Side-chain replacements in a nanobody against a Collinsella toxin

The target is a type II toxin-antitoxin system RelE/ParE family toxin from Collinsella: MRSVVYADNFADNVAAIYSHRVLSLLDRRLAAIESHPFIGNPNVRPSLTERFGPTLRTFPVPPYTIVYRYDDERDRLEFLSLPYDHSVW

The starting nanobody, numbered sequentially along its chain, is: QWQLVESGGGLVQAGGSLRLSCTASGFTFSDNKFGWYRQTAGNEREWVALIFSIGFTLYADSVKGRFTISRDNAKNTVYLQMNSLKPEDTAVYYCATRDEQEPLVSDVYAYWGQGTPVTVSS

In silico complex, binder last:
Amino acid sequence: MRSVVYADNFADNVAAIYSHRVLSLLDRRLAAIESHPFIGNPNVRPSLTERFGPTLRTFPVPPYTIVYRYDDERDRLEFLSLPYDHSVW
Amino acid sequence: QWQLVESGGGLVQAGGSLRLSCTASGFTFSDNKFGWYRQTAGNEREWVALIFSIGFTLYADSVKGRFTISRDNAKNTVYLQMNSLKPEDTAVYYCATRDEQEPLVSDVYAYWGQGTPVTVSS
Repeated sequence: MRSVVYADNFADNVAAIYSHRVLSLLDRRLAAIESHPFIGNPNVRPSLTERFGPTLRTFPVPPYTIVYRYDDERDRLEFLSLPYDHSVW
Repeated sequence: QWQLVESGGGLVQAGGSLRLSCTASGFTFSDNKFGWYRQTAGNEREWVALIFSIGFTLYADSVKGRFTISRDNAKNTVYLQMNSLKPEDTAVYYCATRDEQEPLVSDVYAYWGQGTPVTVSS
């Protein structure tokens, strides 16, 4: 069974979202990632790797971006951050 | 099209516990997020907890560490386990969801149950 972990920083980011539409889109994208962990973009900014370590993937939830890691050997999915991403839009 | 029914409320002494249930009927229980809210007389409804379709949970600061939201997709049911209850937790508790099939007007058509009253005595 796949292990899913939500970092405290990720939870804090979600708690700041007031838009029900964005929260609903986030829910669907989290479910998609949970089902297919390799769908996110593995080409991540160096600032993210500096903060969260290697093997990151990103997936958009405009105006935010999901930052997560998938450890294939342990079948473990970690949701790390949900930054507001101005440089993509 | 959605129907939500809350149950499990009642009278409990401070420090006690209750488990609320919210049973849903509709298309796609497993695909939707659900929330618990509460309301005291003369006040607006206050958000208490939220659970996503994949099980991610959030809590209001006033209940964090004492309340636990969970879901059972096989029973189309969302739960609120309330521990270490305080008199200020006294309210009518509602579960709610929004119809994600209505993307343009989703915030207007929230579905609510009838509520289940909880009274916490000192």

All structures and binding outcomes here are computed predictions, not measurements.

The first candidate carries A110->I in the binder's CDR3 loop, where alanine has no lasting contact with the target. Versus the starting design, it is predicted to bind about equally well. Isoleucine reaches target H20, but that contact seems to add little by itself. The start remains the incumbent, the best design so far.

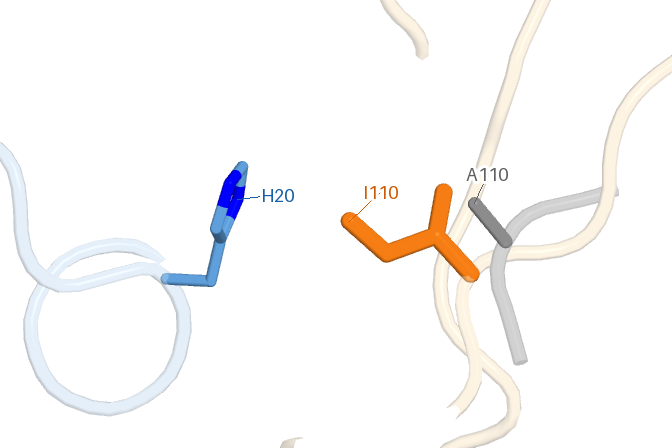
A110->I beside target H20, with the old side chain gray, the new one orange and the target blue. Only one of the repeated predictions is pictured each time, with dashes for its possible hydrogen bonds; the description keeps to bonds found in a majority of the models.

Next is S53->R in CDR2, where serine hydrogen-bonds to target D27, including through the backbone. The replacement sharply reduces predicted affinity. No reliable bound arrangement emerges, so contacts cannot explain why a positive charge near an aspartate fares poorly in this sequence.

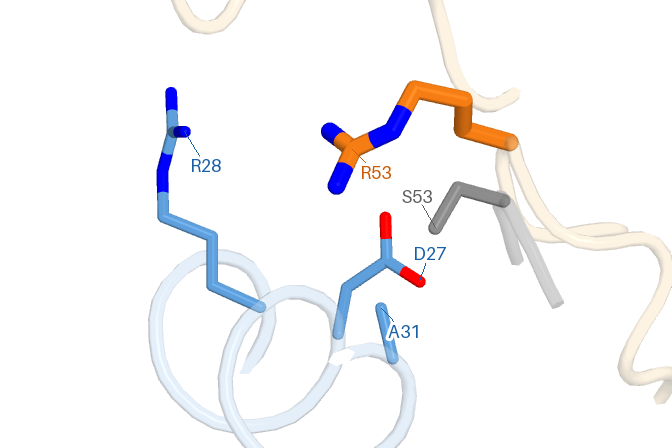
S53->R with target D27, R28 and A31.

S53->K exchanges the same serine, the partner of target D27, for lysine. Carrying it, the binder is expected to attach much less firmly. Its placement is uncertain, though lysine may fail to make up for serine's hydrogen bonding.

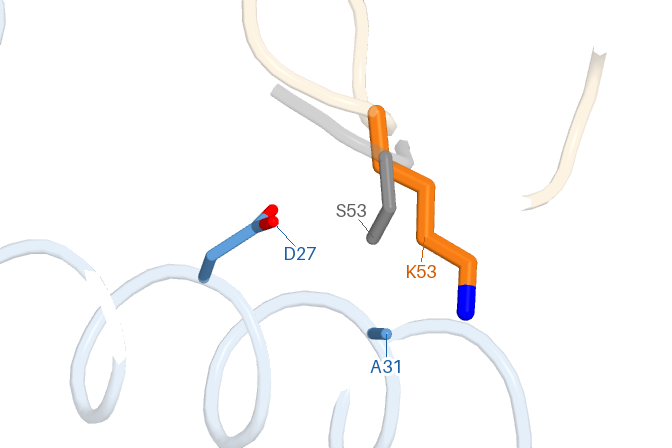
S53->K with target D27 and A31.

F56->N in CDR2 comes with D107->E in CDR3. The phenylalanine lies against target Y6, F10, A11 and V14, while the aspartate only grazes target H20 and R21. In predicted binding, the advantage goes to the incumbent by a wide margin. The new contacts are unresolved. Putting a small polar amide on a hydrophobic patch is a plausible cause, but neither replacement is tested alone.

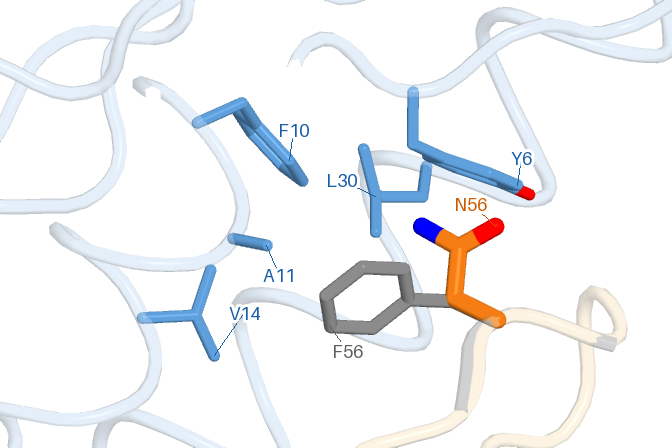
F56->N, laid onto the earlier design's pose, with target Y6, F10, A11, V14 and L30.

Another candidate combines I54->S and L58->Y in CDR2. The isoleucine touches target Y6, L30 and A31, and the leucine meets target V14 and A15. According to the structural model, the pair decreases binding. There is no dependable geometry to inspect: serine may give up hydrophobic contact, tyrosine may crowd its site, or both.

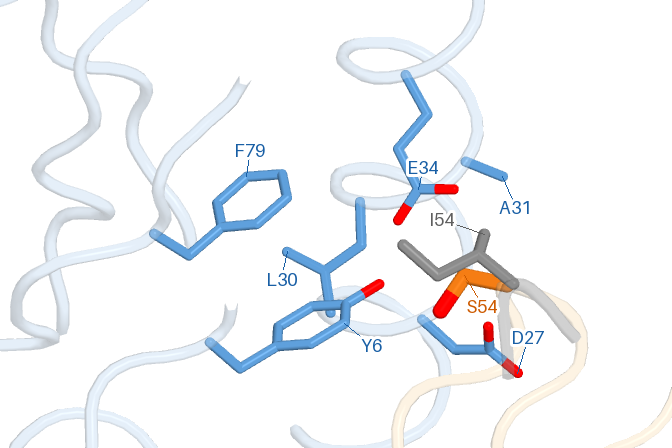
I54->S with target Y6, D27, L30, A31, E34 and F79.

F56->L and V108->K alter the ring that covers target Y6, F10, A11 and V14 and a CDR3 valine with no persistent partner. The computed result is a probable loss in affinity. The model cannot place this candidate with confidence. Leucine may cover the patch less well than a flat ring, although the lysine could also contribute.

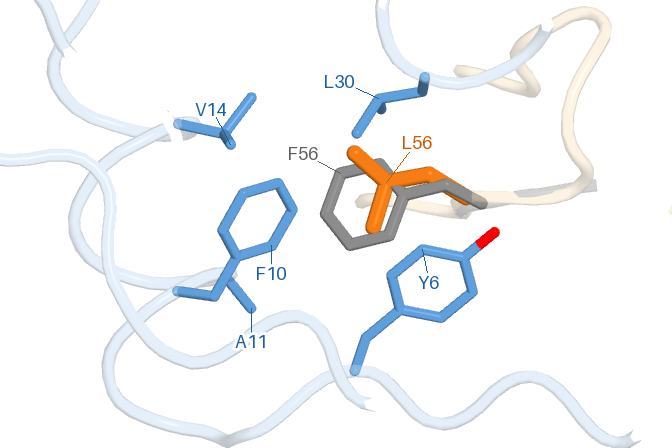
F56->L, laid onto the earlier design's pose, with target Y6, F10, A11, V14 and L30.

L58->I moves the branch point of the side chain resting on target V14 and A15. Versus the incumbent, still the starting design, this candidate is predicted to be the stronger binder. Isoleucine keeps those neighbors and adds target A11. Elsewhere, binder F52 reaches target V14, and the binder's framework residue K64 forms a salt bridge with target D12. Since leucine and isoleucine are similarly hydrophobic, a better fit against this helix is the likely reason. The candidate becomes the incumbent.

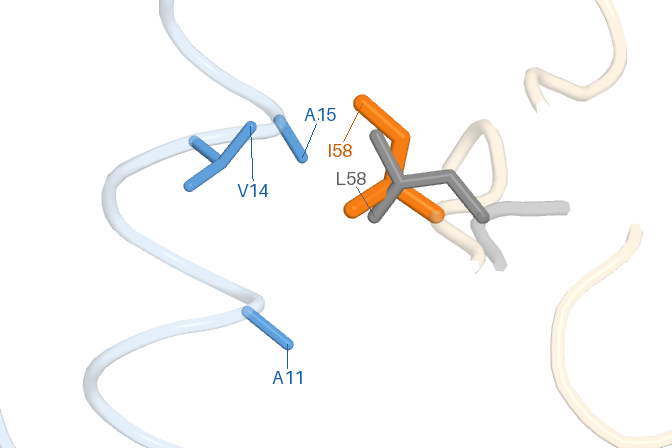
L58->I with target A11, V14 and A15.

In CDR1, K33->T shortens a side chain that lies along target L23 and S24 and hydrogen-bonds to the latter. The replacement reduces modelled affinity. Threonine hydrogen-bonds to target D27 instead, and binder I54 gains contact with target Y6, but binder I58 loses target A15 and the salt bridge to target D12 disappears. Lysine's long stem and polar tip may seat the binder in a way that threonine cannot.

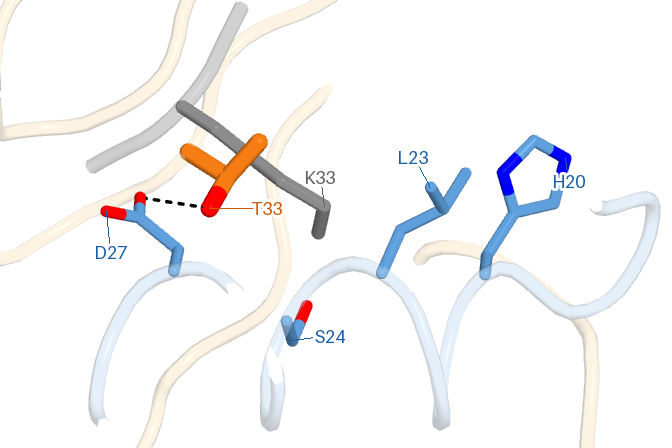
K33->T with target H20, L23, S24 and D27.

I58->L restores leucine where isoleucine touches target A11, V14 and A15, and L104->K changes a CDR3 leucine resting on target R28. Carrying both, the binder is expected to attach less firmly. Position 58 keeps its neighbors, yet binder F52 loses target V14 and binder K64 loses target D12, reversing gains that came with isoleucine. The new lysine finds no stable contact, perhaps because the target's arginine repels it. Both replacements may contribute.

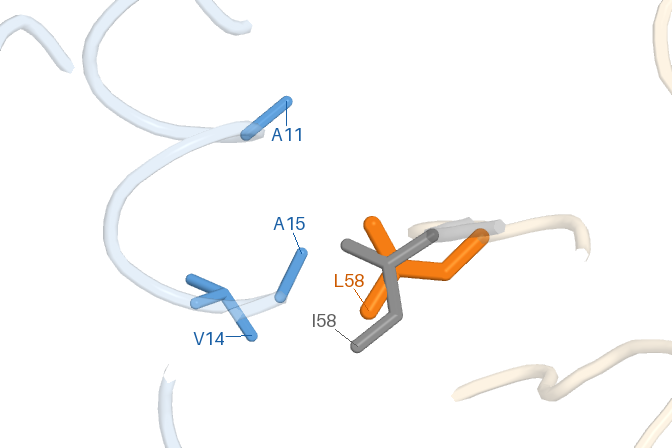
I58->L with target A11, V14 and A15.

I54->V trims a side chain touching target L30 and A31, while F56->Y adds a hydroxyl to the ring on target Y6, F10, A11 and V14. In predicted binding, the advantage lies with the incumbent. Valine retains its partners and adds target E34, and binder E100 gains a salt bridge to target R28. However, tyrosine holds only target Y6 and F10, and binder I58 loses target A11 and A15. Poorer packing along that helix probably outweighs the gains, though the blame cannot be divided between the replacements.

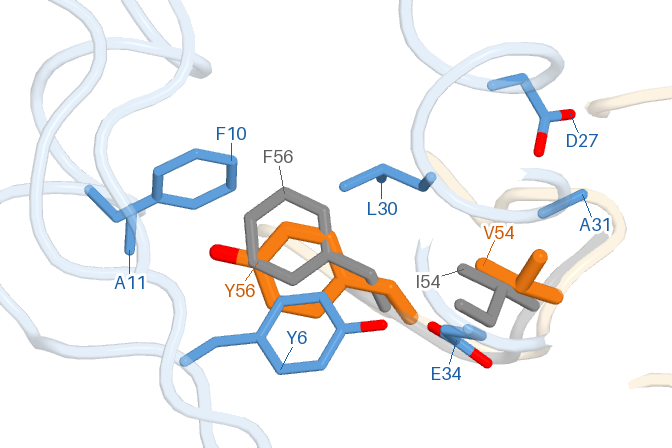
F56->Y and I54->V with target Y6, F10, A11, D27, L30, A31 and E34.

R98->Y and A110->I come together in CDR3, where the arginine only brushes target S24 and the alanine has no regular partner. According to the structural model, the pair increases binding. Tyrosine settles against target H20, which the new isoleucine touches lightly. Binder V108 also gains H20, and binder I54 regains target Y6. Surrounding the histidine ring with aromatic and aliphatic groups probably helps. The earlier tie for A110->I points toward tyrosine, but the two may cooperate. Both join I58 in the new incumbent.

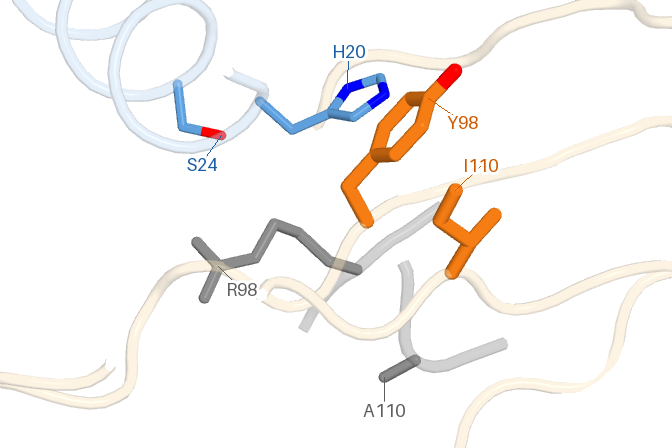
R98->Y and A110->I with target H20 and S24.

F52->L accompanies I58->L in CDR2. The phenylalanine spans target V14, L26, D27 and L30, and the isoleucine meets target A11, V14 and A15. The prediction reads as a large loss in affinity, with no trustworthy bound structure. Leucine has already ranked below isoleucine at position 58, and removing a ring that links the target's helices may add to the cost.

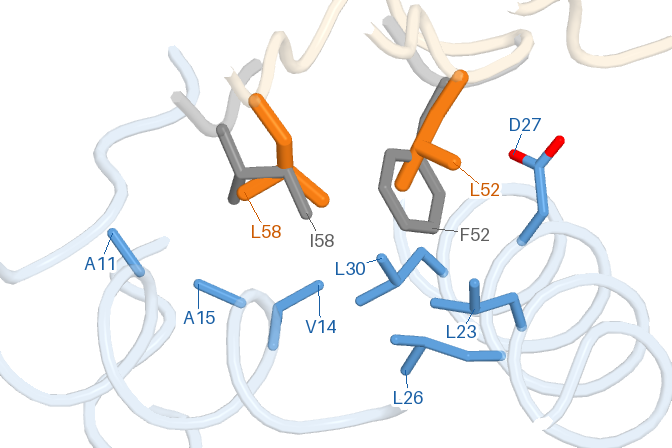
F52->L and I58->L with target A11, V14, A15, L23, L26, D27 and L30.

P103->S replaces a CDR3 proline that makes no sustained target contact. Versus the incumbent, this candidate is predicted to be about as good a binder. Serine only skims target R21, suggesting that this position contributes little to the interface. The incumbent keeps its proline.

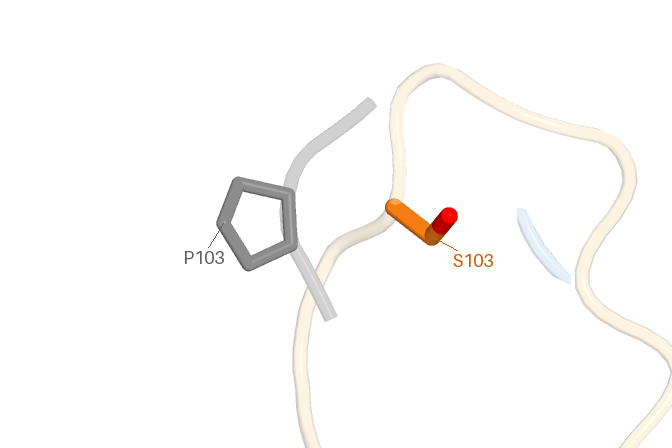
P103->S, with no target residue close enough to be drawn.

I54->W enlarges the side chain against target Y6, L30 and A31, and Y98->T removes the ring on target H20. Together, the replacements greatly reduce predicted affinity. The binding geometry is unresolved, so crowding by tryptophan and lost packing on the histidine are only possible explanations.

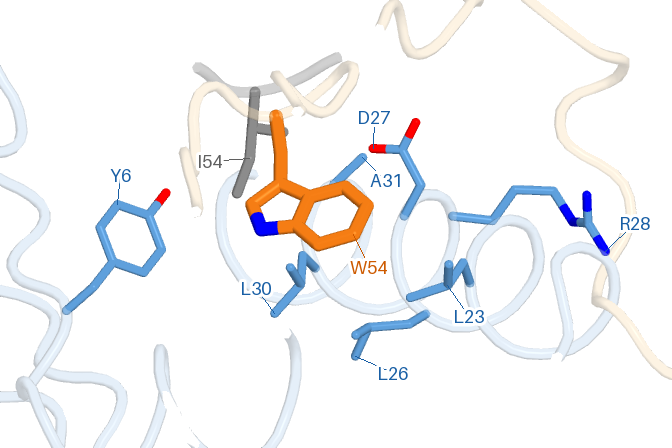
I54->W, laid onto the earlier design's pose, with target Y6, L23, L26, D27, R28, L30 and A31.

S53->H and I54->F put rings where serine hydrogen-bonds to target D27 and isoleucine contacts target Y6, L30 and A31. Carrying them, the binder is expected to attach far less firmly. No convincing complex is modelled. Adjacent rigid rings may be hard to accommodate against the helix, but their separate effects are unknown.

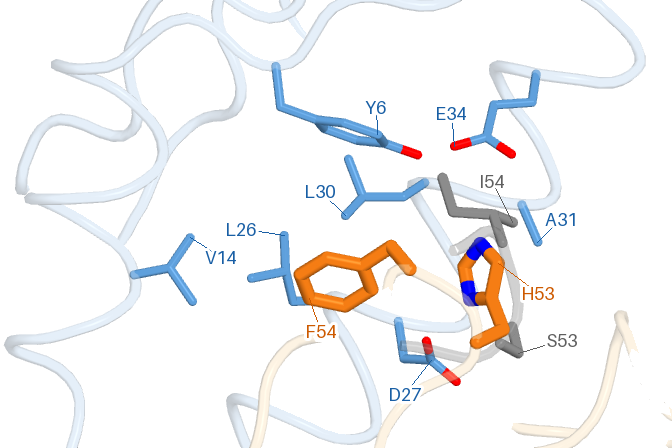
I54->F and S53->H with target Y6, V14, L26, D27, L30, A31 and E34.

S53->R is now made in the incumbent carrying I58, Y98 and I110, again replacing the serine bonded to target D27. In predicted binding, the advantage goes to the candidate. Arginine keeps the backbone hydrogen bond, forms a salt bridge with D27, and lies against both D27 and target A31. Binder K33 also gains D27, and binder I54 reaches target E34. Charge pairing and added packing probably help. The same replacement fared far worse in the starting design, so the intervening changes may steady an arrangement that accommodates arginine. It is kept.

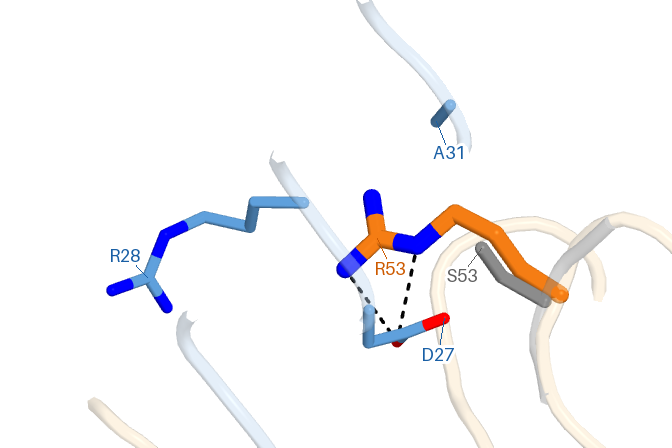
S53->R with target D27, R28 and A31.

The best design overall carries S53->R, L58->I, R98->Y and A110->I, and is predicted to bind far better than the start, with a confidently modelled interface: QWQLVESGGGLVQAGGSLRLSCTASGFTFSDNKFGWYRQTAGNEREWVALIFRIGFTIYADSVKGRFTISRDNAKNTVYLQMNSLKPEDTAVYYCATYDEQEPLVSDVYIYWGQGTPVTVSS

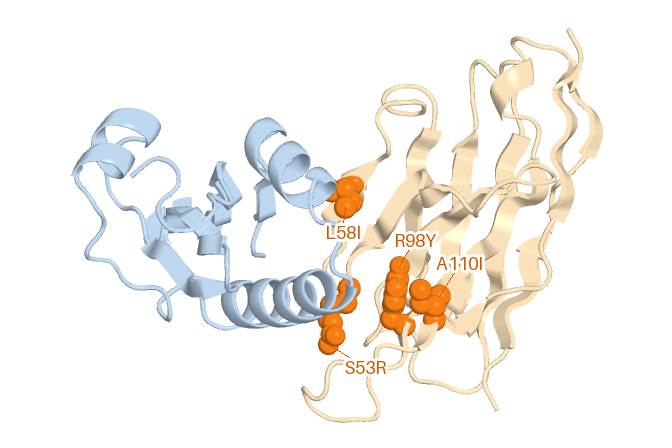
The final complex, with the target pale blue, the binder pale orange and the side chains that differ from the start as orange spheres.

The predictions favor a binder whose CDR2 lays closely fitted hydrophobic side chains across the target's helices. That means phenylalanine at 52 against target V14, L26 and L30, isoleucine at 54 against target Y6, L30 and A31, phenylalanine at 56 over target Y6, F10, A11 and V14, and isoleucine at 58 beside target V14 and A15. In CDR3, they favor tyrosine at 98, gathered with binder V108 and I110 around target H20.

Polar partners complete the modelled interface. Binder K33 hydrogen-bonds to target S24, binder K64 pairs with target D12, and binder E100 engages target S24 and R28. Arginine at 53 suits target D27, but is favored only in the design that already has I58, Y98 and I110.

The predictions argue against threonine at binder position 33, leucine at 58, and a long positive side chain at 53 in the otherwise unchanged start. Candidates that resize binder I54 or replace F52 or F56 also rank lower, although that evidence comes entirely from paired replacements. On this surface, a side chain's shape appears to matter alongside its hydrophobicity and charge.